# Fitting a nanobody to a DUF1259 protein

The site on this DUF1259 domain-containing protein from Bacillales posed a problem of mixed chemistry. Its strands and loops placed aromatic and aliphatic side chains among glutamates and small polar groups, so a binder had to cover nonpolar surface without stranding charges away from water.

Target sequence: MGKVKAKAKASPQFRRLCNRFSAILGGTEHEITRGPVCFVSRNRKFNASILGRKTTSPLVRYQLFSFESLNSSGRALCLGETALFQNQVNRLLSNLRKNGIKVTAVHNHWLFDNPRLMYIHWESIDNPIAFARKVKRSIAFLG

Starting nanobody: QVQLQESGGGLVQPGGSLRLSCAASGTDYAFIFAGWYRQAPGKERELVASIILKKTIHYAESVEGRFTISRDNVKNTLYLQMNSLKPEDTAMYYCRDERSGSWGQGTQVTVSS

The two are predicted to dock like this:
């Protein structure tokens, strides 16, 4: 297990892909961690309350995207998730599925929210740039 | 299996400072979404600060302006810089990796004259 010596670092190619991945997705920030893994976050802006209190917490209003395990053919494990409203779930699910992206989890995080907030998760093995474009098209209607 | 270990707690006088650390093992990337929580005796555990990546940060109103959350993604370590400490900050402090759901074991912070 030579690579367990933590000698692996993101290549210039990986860094360029992470920058492009973030730009396509409209990321508010991105970073590369060990692995390497490219992470991108985007802040949603919507009004919500939990237990009767207004919230702008990033625990509530986030989108998160990543890719990792980039191989020599340019394919990677690509993941994503977003906060959204209950009535947006099926449309986003349909959009992701039309692009060949597997939907994995759909659930709530909060018990007493208003409006009802849901979180949907997805996965794919794909070229990261192609994946980013598919996701961008899929989530555009959310705002 | 993500394992988290806090350190840096202790006894400090009001107005003092402490820096808490939380080291992660069992993963190559911890704390992409993370928080510090605290629990005083007889109280519910409460969120103190949360962070996504480096810049998406939330603080509890009671600590805003005094505490700073940060991450080092190379060291897989989450930090909480606590300045201008008050007796009301006395609690057991816990880190959490929100994506894995893992908790640390806690580190005690005691602020008393």
């Amino acid at each position: 297990m030579g690579k367990v010596k933590a000698k692996a670092k993101a290549s210039p190619q990986f860094r360029r892909l992470c920058n492009r991945f973030s730009a396509i997705l409209g990321g508010t920030e991105h970073e590369i961690t060990r692995g390497p893994v490219c992470f991108v976050s985007r802040n949603r802006k919507f009004n919500a309350s939990i237990l009767g209190r207004k919230t702008t917490s990033p625990l509530v209003r986030y989108q998160l995207f990543s890719f990792e395990s980039l191989n020599s053919s340019g394919r990677a494990l690509c993941l994503g998730e977003t906060a959204l409203f209950q009535n947006q779930v099926n449309r986003l699910l349909s959009n992701l599925r039309k692009n060949g992206i597997k939907v994995t989890a759909v659930h709530n995080h909060w018990l007493f929210d208003n409006p009802r907030l849901m979180y949907i998760h997805w996965e794919s093995i794909d070229n990261p740039i192609a994946f980013a474009r598919k996701v961008k098209r899929s989530i555009a209607f959310l705002g | 299996q993500v394992q988290l270990q806090e350190s840096g707690g202790g006894l400090v006088q009001p107005g003092g400072s402490l820096r808490l650390s939380c080291a992660a093992s069992g993963t190559d990337y911890a704390f992409i979404f993370a928080g510090w929580y605290r629990q005083a005796p007889g109280k519910e555990r409460e969120l103190v600060a949360s962070i996504i990546l480096k810049k998406t940060i939330h603080y509890a109103e009671s600590v805003e302006g005094r505490f700073t959350i940060s991450r080092d993604n190379v060291k897989n370590t989450l930090y909480l810089q606590m300045n201008s400490l008050k007796p009301e900050d006395t609690a057991m402090y816990y880190c959490r990796d929100e994506r894995s759901g893992s908790w640390g074991q806690g580190t005690q912070v005691t602020v008393s004259s």

All structures and outcomes here were computed, not measured in an assay. Numbering is sequential along each chain and follows no antibody scheme. Each trial mutated the incumbent, the best binder so far, beginning with a design that had no reliable predicted pose.

## Trial 1

The predicted binding call for Asp28→Trp/Phe33→Ile was a large gain. A defined complex emerged, with CDR1 residue Trp28 against the target's Val4, Lys5 and Gly35, and Ile33 against its Tyr62 and Leu64. A broad ring at one position and a compact hydrophobe at the other plausibly improved the fit, though their contributions could not be separated. Both were carried forward.

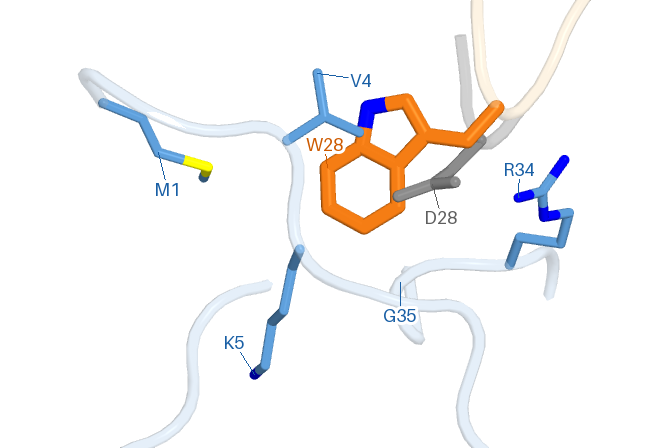
Asp28→Trp, with the old side chain gray, the new one orange, and target residues including Val4, Lys5 and Gly35 blue. Here and below, any dashes link polar atoms that lie close in one sampled model; the text counts only contacts that most of the models share.

## Trial 2

With Ser50→Met/Thr56→Glu/His58→Leu, predicted binding weakened sharply, and no dependable pose remained. In the incumbent's CDR2, Ser50 touched target Leu59, Thr56 hydrogen-bonded to target Glu29, and His58 lay against target Ser57 and Pro58. Crowding by longer side chains or disruption of the Glu29 bonds may have been responsible.

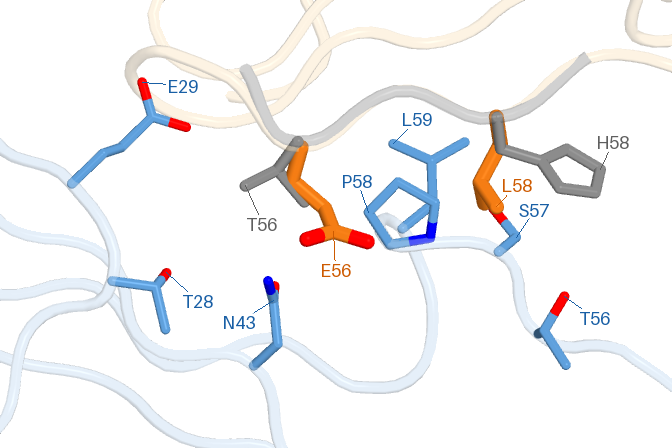
Thr56→Glu/His58→Leu superimposed on the incumbent's pose, near target Glu29, Ser57 and Pro58.

## Trial 3

Computationally, the binder carrying Ile52→Val/Lys55→Phe bound less well than the incumbent. In CDR2, Val52 kept target Pro58 but lost Tyr62, while Phe55 reproduced lysine's packing and backbone hydrogen bond with target Glu29. Valine's shorter reach was the more visible explanation, although phenylalanine could also have contributed.

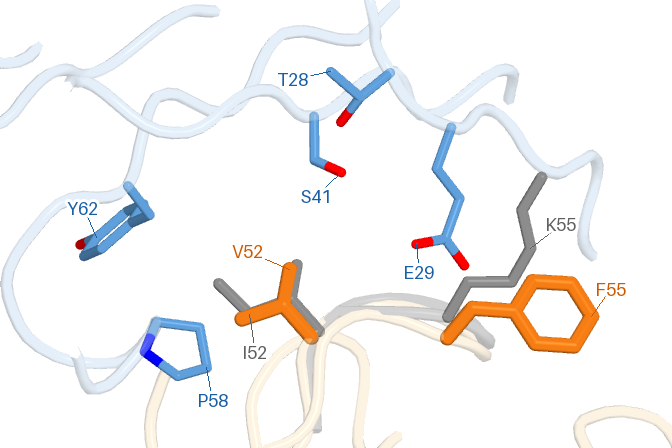
Ile52→Val/Lys55→Phe beside target Glu29, Pro58 and Tyr62.

## Trial 4

For the Ile32→Thr/Ile57→Tyr variant, predicted affinity fell steeply, and the binder could not be placed reliably. Its Ile32 in CDR1 had rested on target Phe39 and Leu64, whereas Ile57 in CDR2 only grazed target Pro58. Bringing a hydroxyl onto the nonpolar patch seemed the likelier cause.

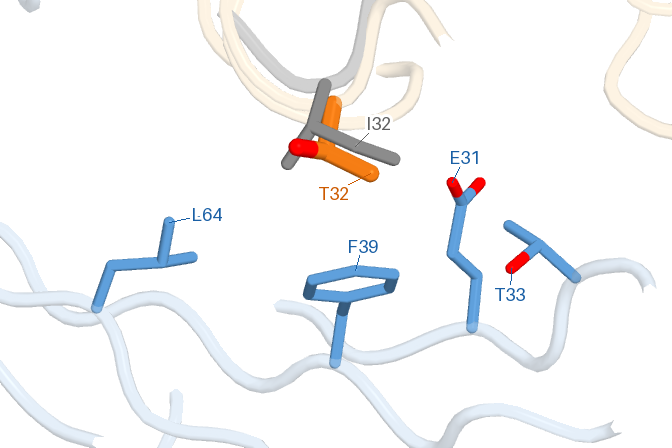
Ile32→Thr beside target Phe39 and Leu64.

## Trial 5

Modelling placed Tyr29→Trp below the incumbent. Both rings at this CDR1 position lay against target Thr33, Val37 and Phe39, so the contacts did not explain the decline.

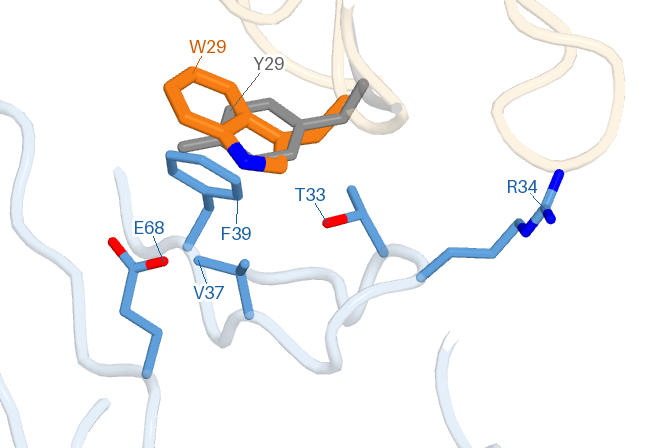
Tyr29→Trp with target Thr33, Val37 and Phe39.

## Trial 6

The Ile33→Trp variant's affinity was expected to sink far below the incumbent's. Isoleucine had fitted against target Tyr62 and Leu64, and tryptophan left no credible pose. The space probably could not accept a large ring, consistent with the uncertain placement of the starting design, which had phenylalanine here.

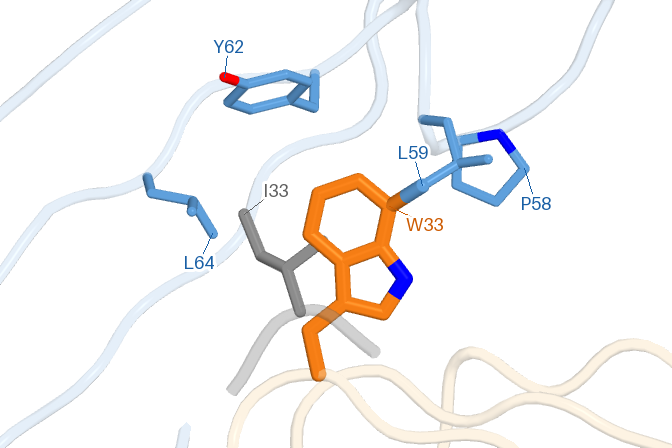
Ile33→Trp among target Pro58, Leu59, Tyr62 and Leu64.

## Trial 7

The computed verdict on Ile32→Glu/Ile33→Asp/Leu53→His was a large loss, with no trustworthy complex. The isoleucines had covered target Phe39, Tyr62 and Leu64, while Leu53 in CDR2 spanned target Glu29, His30, Glu31, Phe39 and Ser41. Burying two carboxylates on nonpolar surface was probably costly, though histidine's share remained unknown.

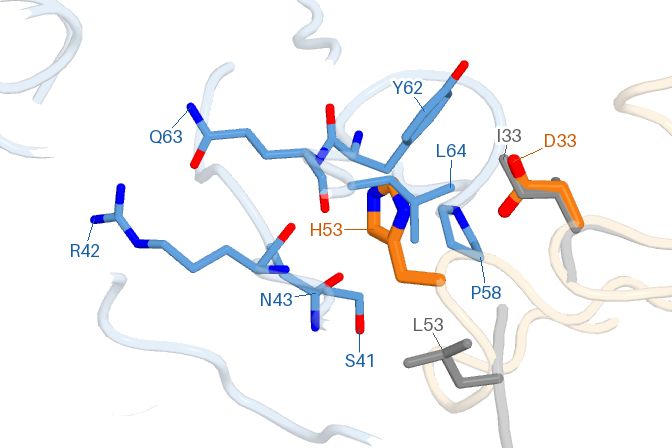
Ile33→Asp/Leu53→His superimposed on the incumbent's pose, near target Ser41, Tyr62 and Leu64.

## Trial 8

With Ile52→Leu, predicted binding improved. The side chain kept target Pro58 and exchanged Tyr62 for Ser41. Elsewhere, binder Ser50 gained a hydrogen bond to target Ser57 and framework Val74 a backbone hydrogen bond to target Arg34, while binder His58 lost touch with Pro58. Moving the branch point at constant size may have let the nanobody seat better. This variant became the incumbent.

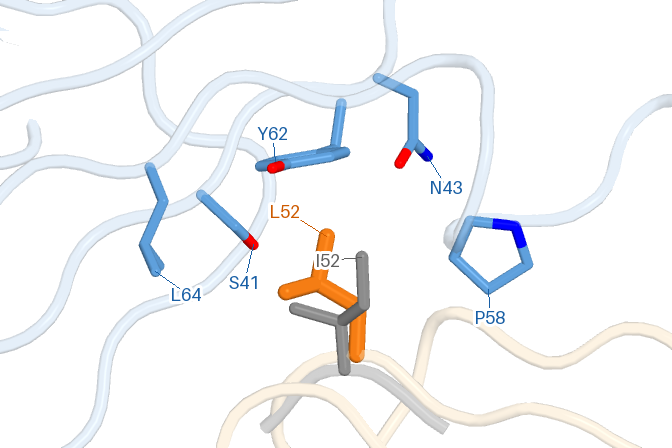
Ile52→Leu beside target Ser41, Pro58 and Tyr62.

## Trial 9

In the model, the binder carrying Ile32→Asp/Ala34→Val bound far less favorably than the incumbent and lacked a settled pose. Its Ile32 had covered target Phe39 and Leu64, while Ala34 in CDR1 merely brushed target Leu59. Polarity at position 32 was again the suspect, though valine's added bulk could not be excluded.

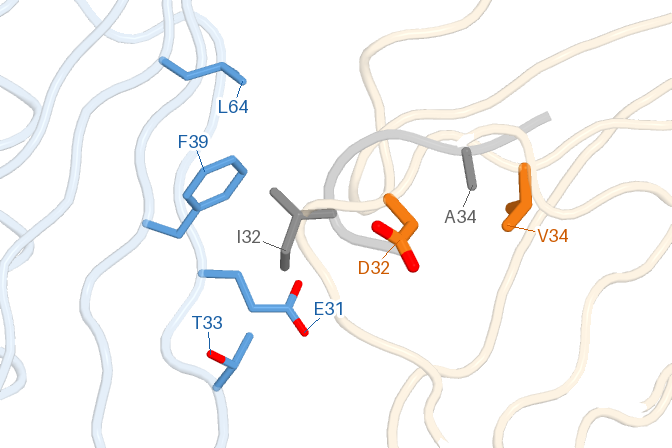
Ile32→Asp/Ala34→Val with target Glu31, Thr33, Phe39 and Leu64.

## Trial 10

For Tyr29→Arg/Ala34→Ser/Arg99→Lys, computed affinity dropped far below the incumbent's. Arg29 kept target Phe39 and formed a salt bridge with Glu68, but gave up Thr33 and Val37. Ser34, like alanine, scarcely reached target Leu59. In CDR3, Lys99 retained the salt bridge to target Glu81 but lost Leu64. Binder Trp28 also lost target Lys5, and binder Val74 its bond to Arg34. The new ion pair apparently could not repay these scattered losses.

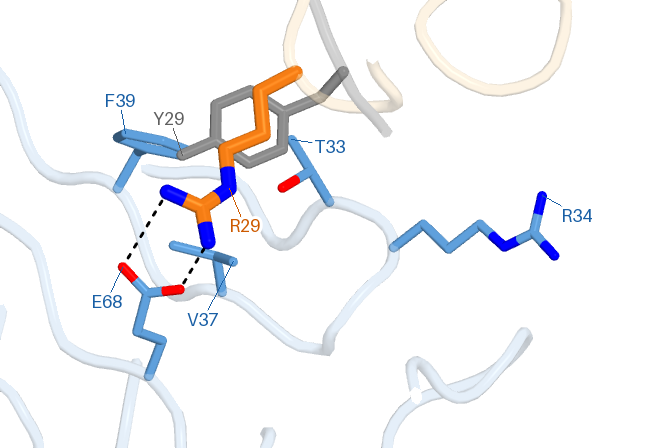
Tyr29→Arg with target Thr33, Val37, Phe39 and Glu68.

## Trial 11

The prediction put Leu53→Phe/Glu98→Arg far beneath the incumbent, without a reliable pose. Leu53 had nestled against the target strands carrying Glu31 and Phe39, and Glu98 in CDR3 had touched target Leu59. Either a rigid ring in a close fit or the charge reversal could have upset the interface.

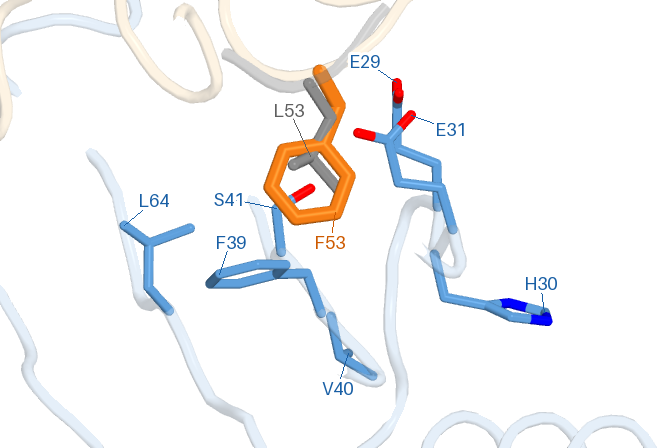
Leu53→Phe among target Glu29, His30, Glu31, Phe39 and Ser41.

## Trial 12

The Ile33→Arg/Ser50→Arg variant's affinity was predicted to fall far short of the incumbent's, and its placement became uncertain. Ile33 had contacted target Leu59, Tyr62 and Leu64, while Ser50 bonded to target Ser57 beside Pro58 and Leu59. Both positions probably offered too little room and water for a long, charged side chain.

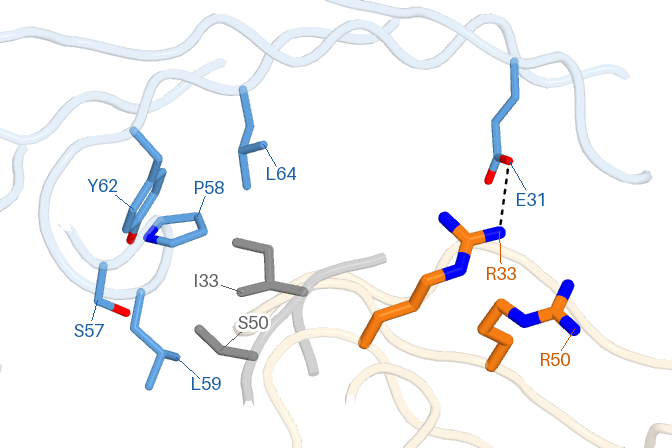
Ile33→Arg/Ser50→Arg near target Ser57, Leu59, Tyr62 and Leu64.

## Trial 13

The modelled binding call for Ile33→Pro/Arg99→Ile was a heavy loss, with no convincing pose. Proline may have distorted CDR1 where it met target Leu59, Tyr62 and Leu64, and isoleucine could not replace arginine's salt bridge to target Glu81. Neither effect was isolated.

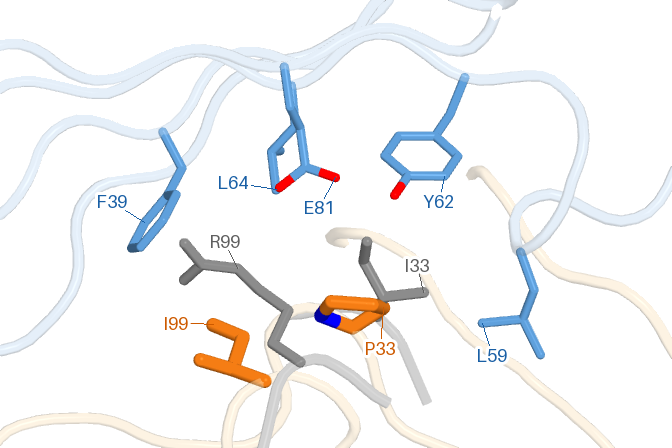
Ile33→Pro/Arg99→Ile near target Leu59, Tyr62, Leu64 and Glu81.

## Trial 14

With Tyr29→Trp/Ile57→Thr/Arg99→Lys, predicted binding strengthened, and all three mutations were carried forward. Trp29 kept target Thr33 and Phe39 but lost Val37, and Thr57 still only skimmed target Pro58. Lys99 preserved both the packing on target Leu64 and the Glu81 salt bridge, while binder Trp28 lost target Lys5. These contacts did not account for the gain. Tryptophan alone had been unfavorable in trial 5, so the accompanying mutations or the Leu52 background may have mattered.

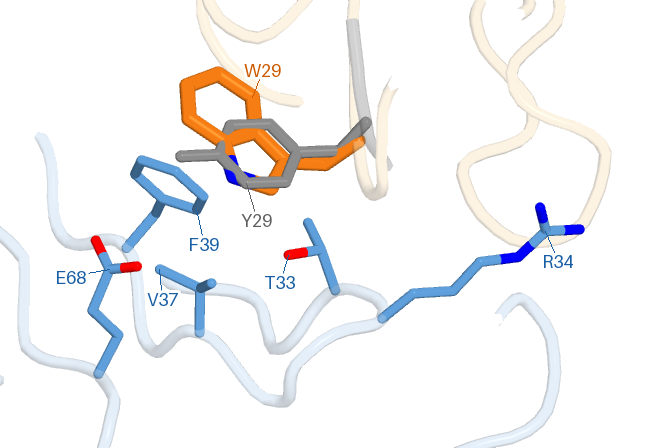
Tyr29→Trp beside target Thr33, Arg34, Val37 and Phe39.

## Trial 15

Computationally, the binder carrying Leu53→Val bound much more weakly than the new incumbent and had no dependable pose. Leucine had reached across target Glu29, His30, Glu31, Phe39 and Ser41. Valine, shorter and branched nearer the backbone, probably could not span these strands despite being similarly nonpolar.

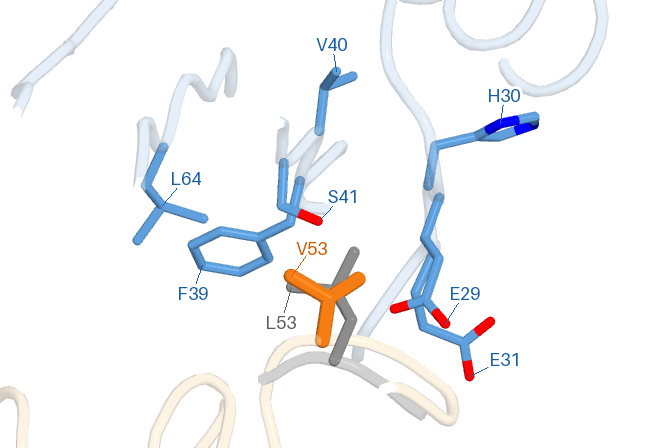
Leu53→Val among target Glu29, His30, Glu31, Phe39 and Ser41.

## Trial 16

For the Thr56→Asp/His58→Tyr variant, predicted affinity stayed about level. Binder Asp56 kept target Pro58 but traded the hydrogen bonds with Glu29 for one with Asn43. Tyr58 remained against target Ser57 but lost histidine's hydrogen bond to the target's Thr56, while framework Asn73 gained packing on target Glu31. The exchanges appeared to cancel, and the incumbent was retained.

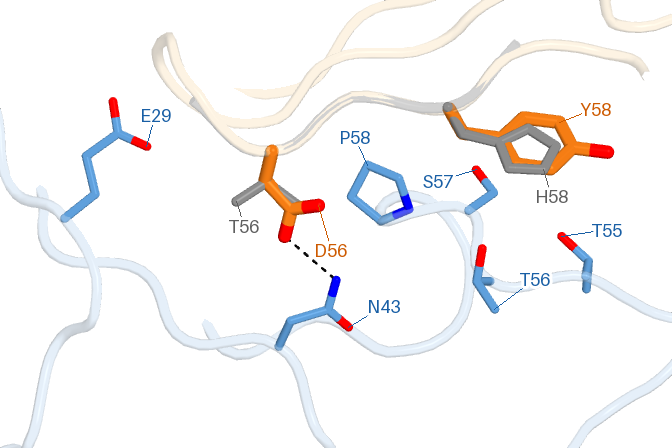
Thr56→Asp/His58→Tyr near target Glu29, Asn43, Thr56 and Ser57.

## Trial 17

Modelling ranked Leu52→Val/His58→Asn far below the incumbent. Val52 kept target Pro58 but lost Ser41, and binder Ser50 lost its bond to target Ser57. Asn58 preserved histidine's contacts and added target Pro58. As in trial 3, shortening position 52 was the likelier cause, though valine was never tested alone.

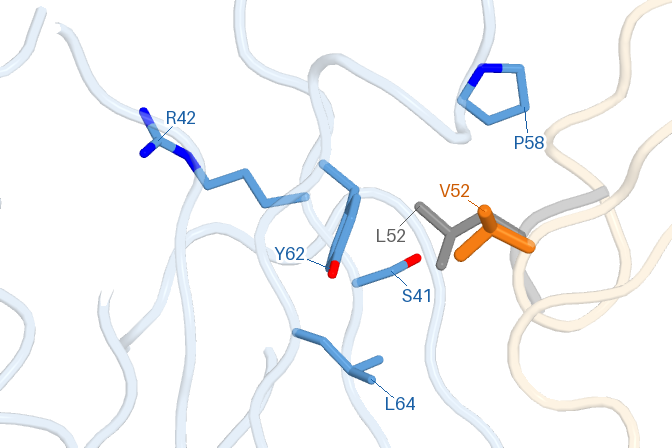
Leu52→Val beside target Ser41, Pro58 and Tyr62.

## The final design and the target's preferences

The best design came from trial 14 and carried Asp28→Trp/Tyr29→Trp/Phe33→Ile/Ile52→Leu/Ile57→Thr/Arg99→Lys. It was predicted to bind far better than the start, with moderate confidence in its interface.

Final sequence: QVQLQESGGGLVQPGGSLRLSCAASGTWWAFIIAGWYRQAPGKERELVASILLKKTTHYAESVEGRFTISRDNVKNTLYLQMNSLKPEDTAMYYCRDEKSGSWGQGTQVTVSS

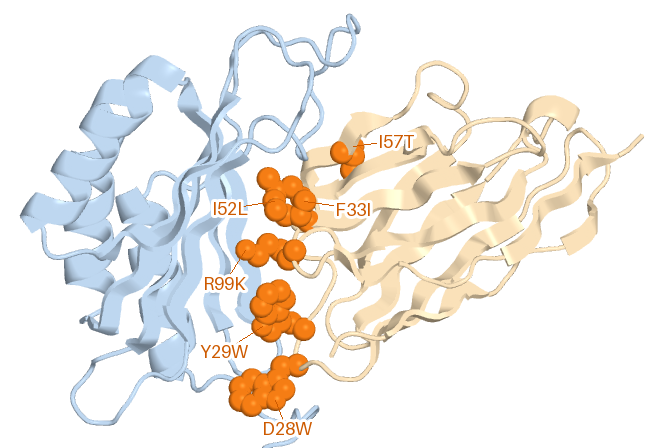
The whole final complex, with the target pale blue, the binder pale orange and side chains that differ from the start as orange spheres.

The predictions favored medium-sized aliphatic side chains at the center of the interface. Binder Ile32 and Ile33 covered target Phe39, Leu59, Tyr62 and Leu64, while binder Leu52 and Leu53 extended that cover toward target Ser41, Pro58 and the Glu29 strand. Aromatic residues suited binder positions 28 and 29, although the choice between tyrosine and tryptophan at 29 remained unresolved.

Around this core, the favored design used polar partners. Its Ser50 and His58 hydrogen-bonded to target Ser57 and Thr56, respectively, and its residues 54 to 56 made backbone hydrogen bonds with target Glu29. Framework Arg71 paired with target Glu31, and lysine or arginine at binder position 99 with target Glu81. Positions 56 and 58 tolerated aspartate and tyrosine together.

The clearest things to avoid, each shown by a single mutation, were tryptophan at binder position 33 and valine at 53. Combined mutations also argued against polar or charged residues at 32 and 33, long side chains at 50 and valine at 52. Overall, the predictions favored hydrophobes closely matched in size and branching, with charged groups kept to the surrounding polar contacts.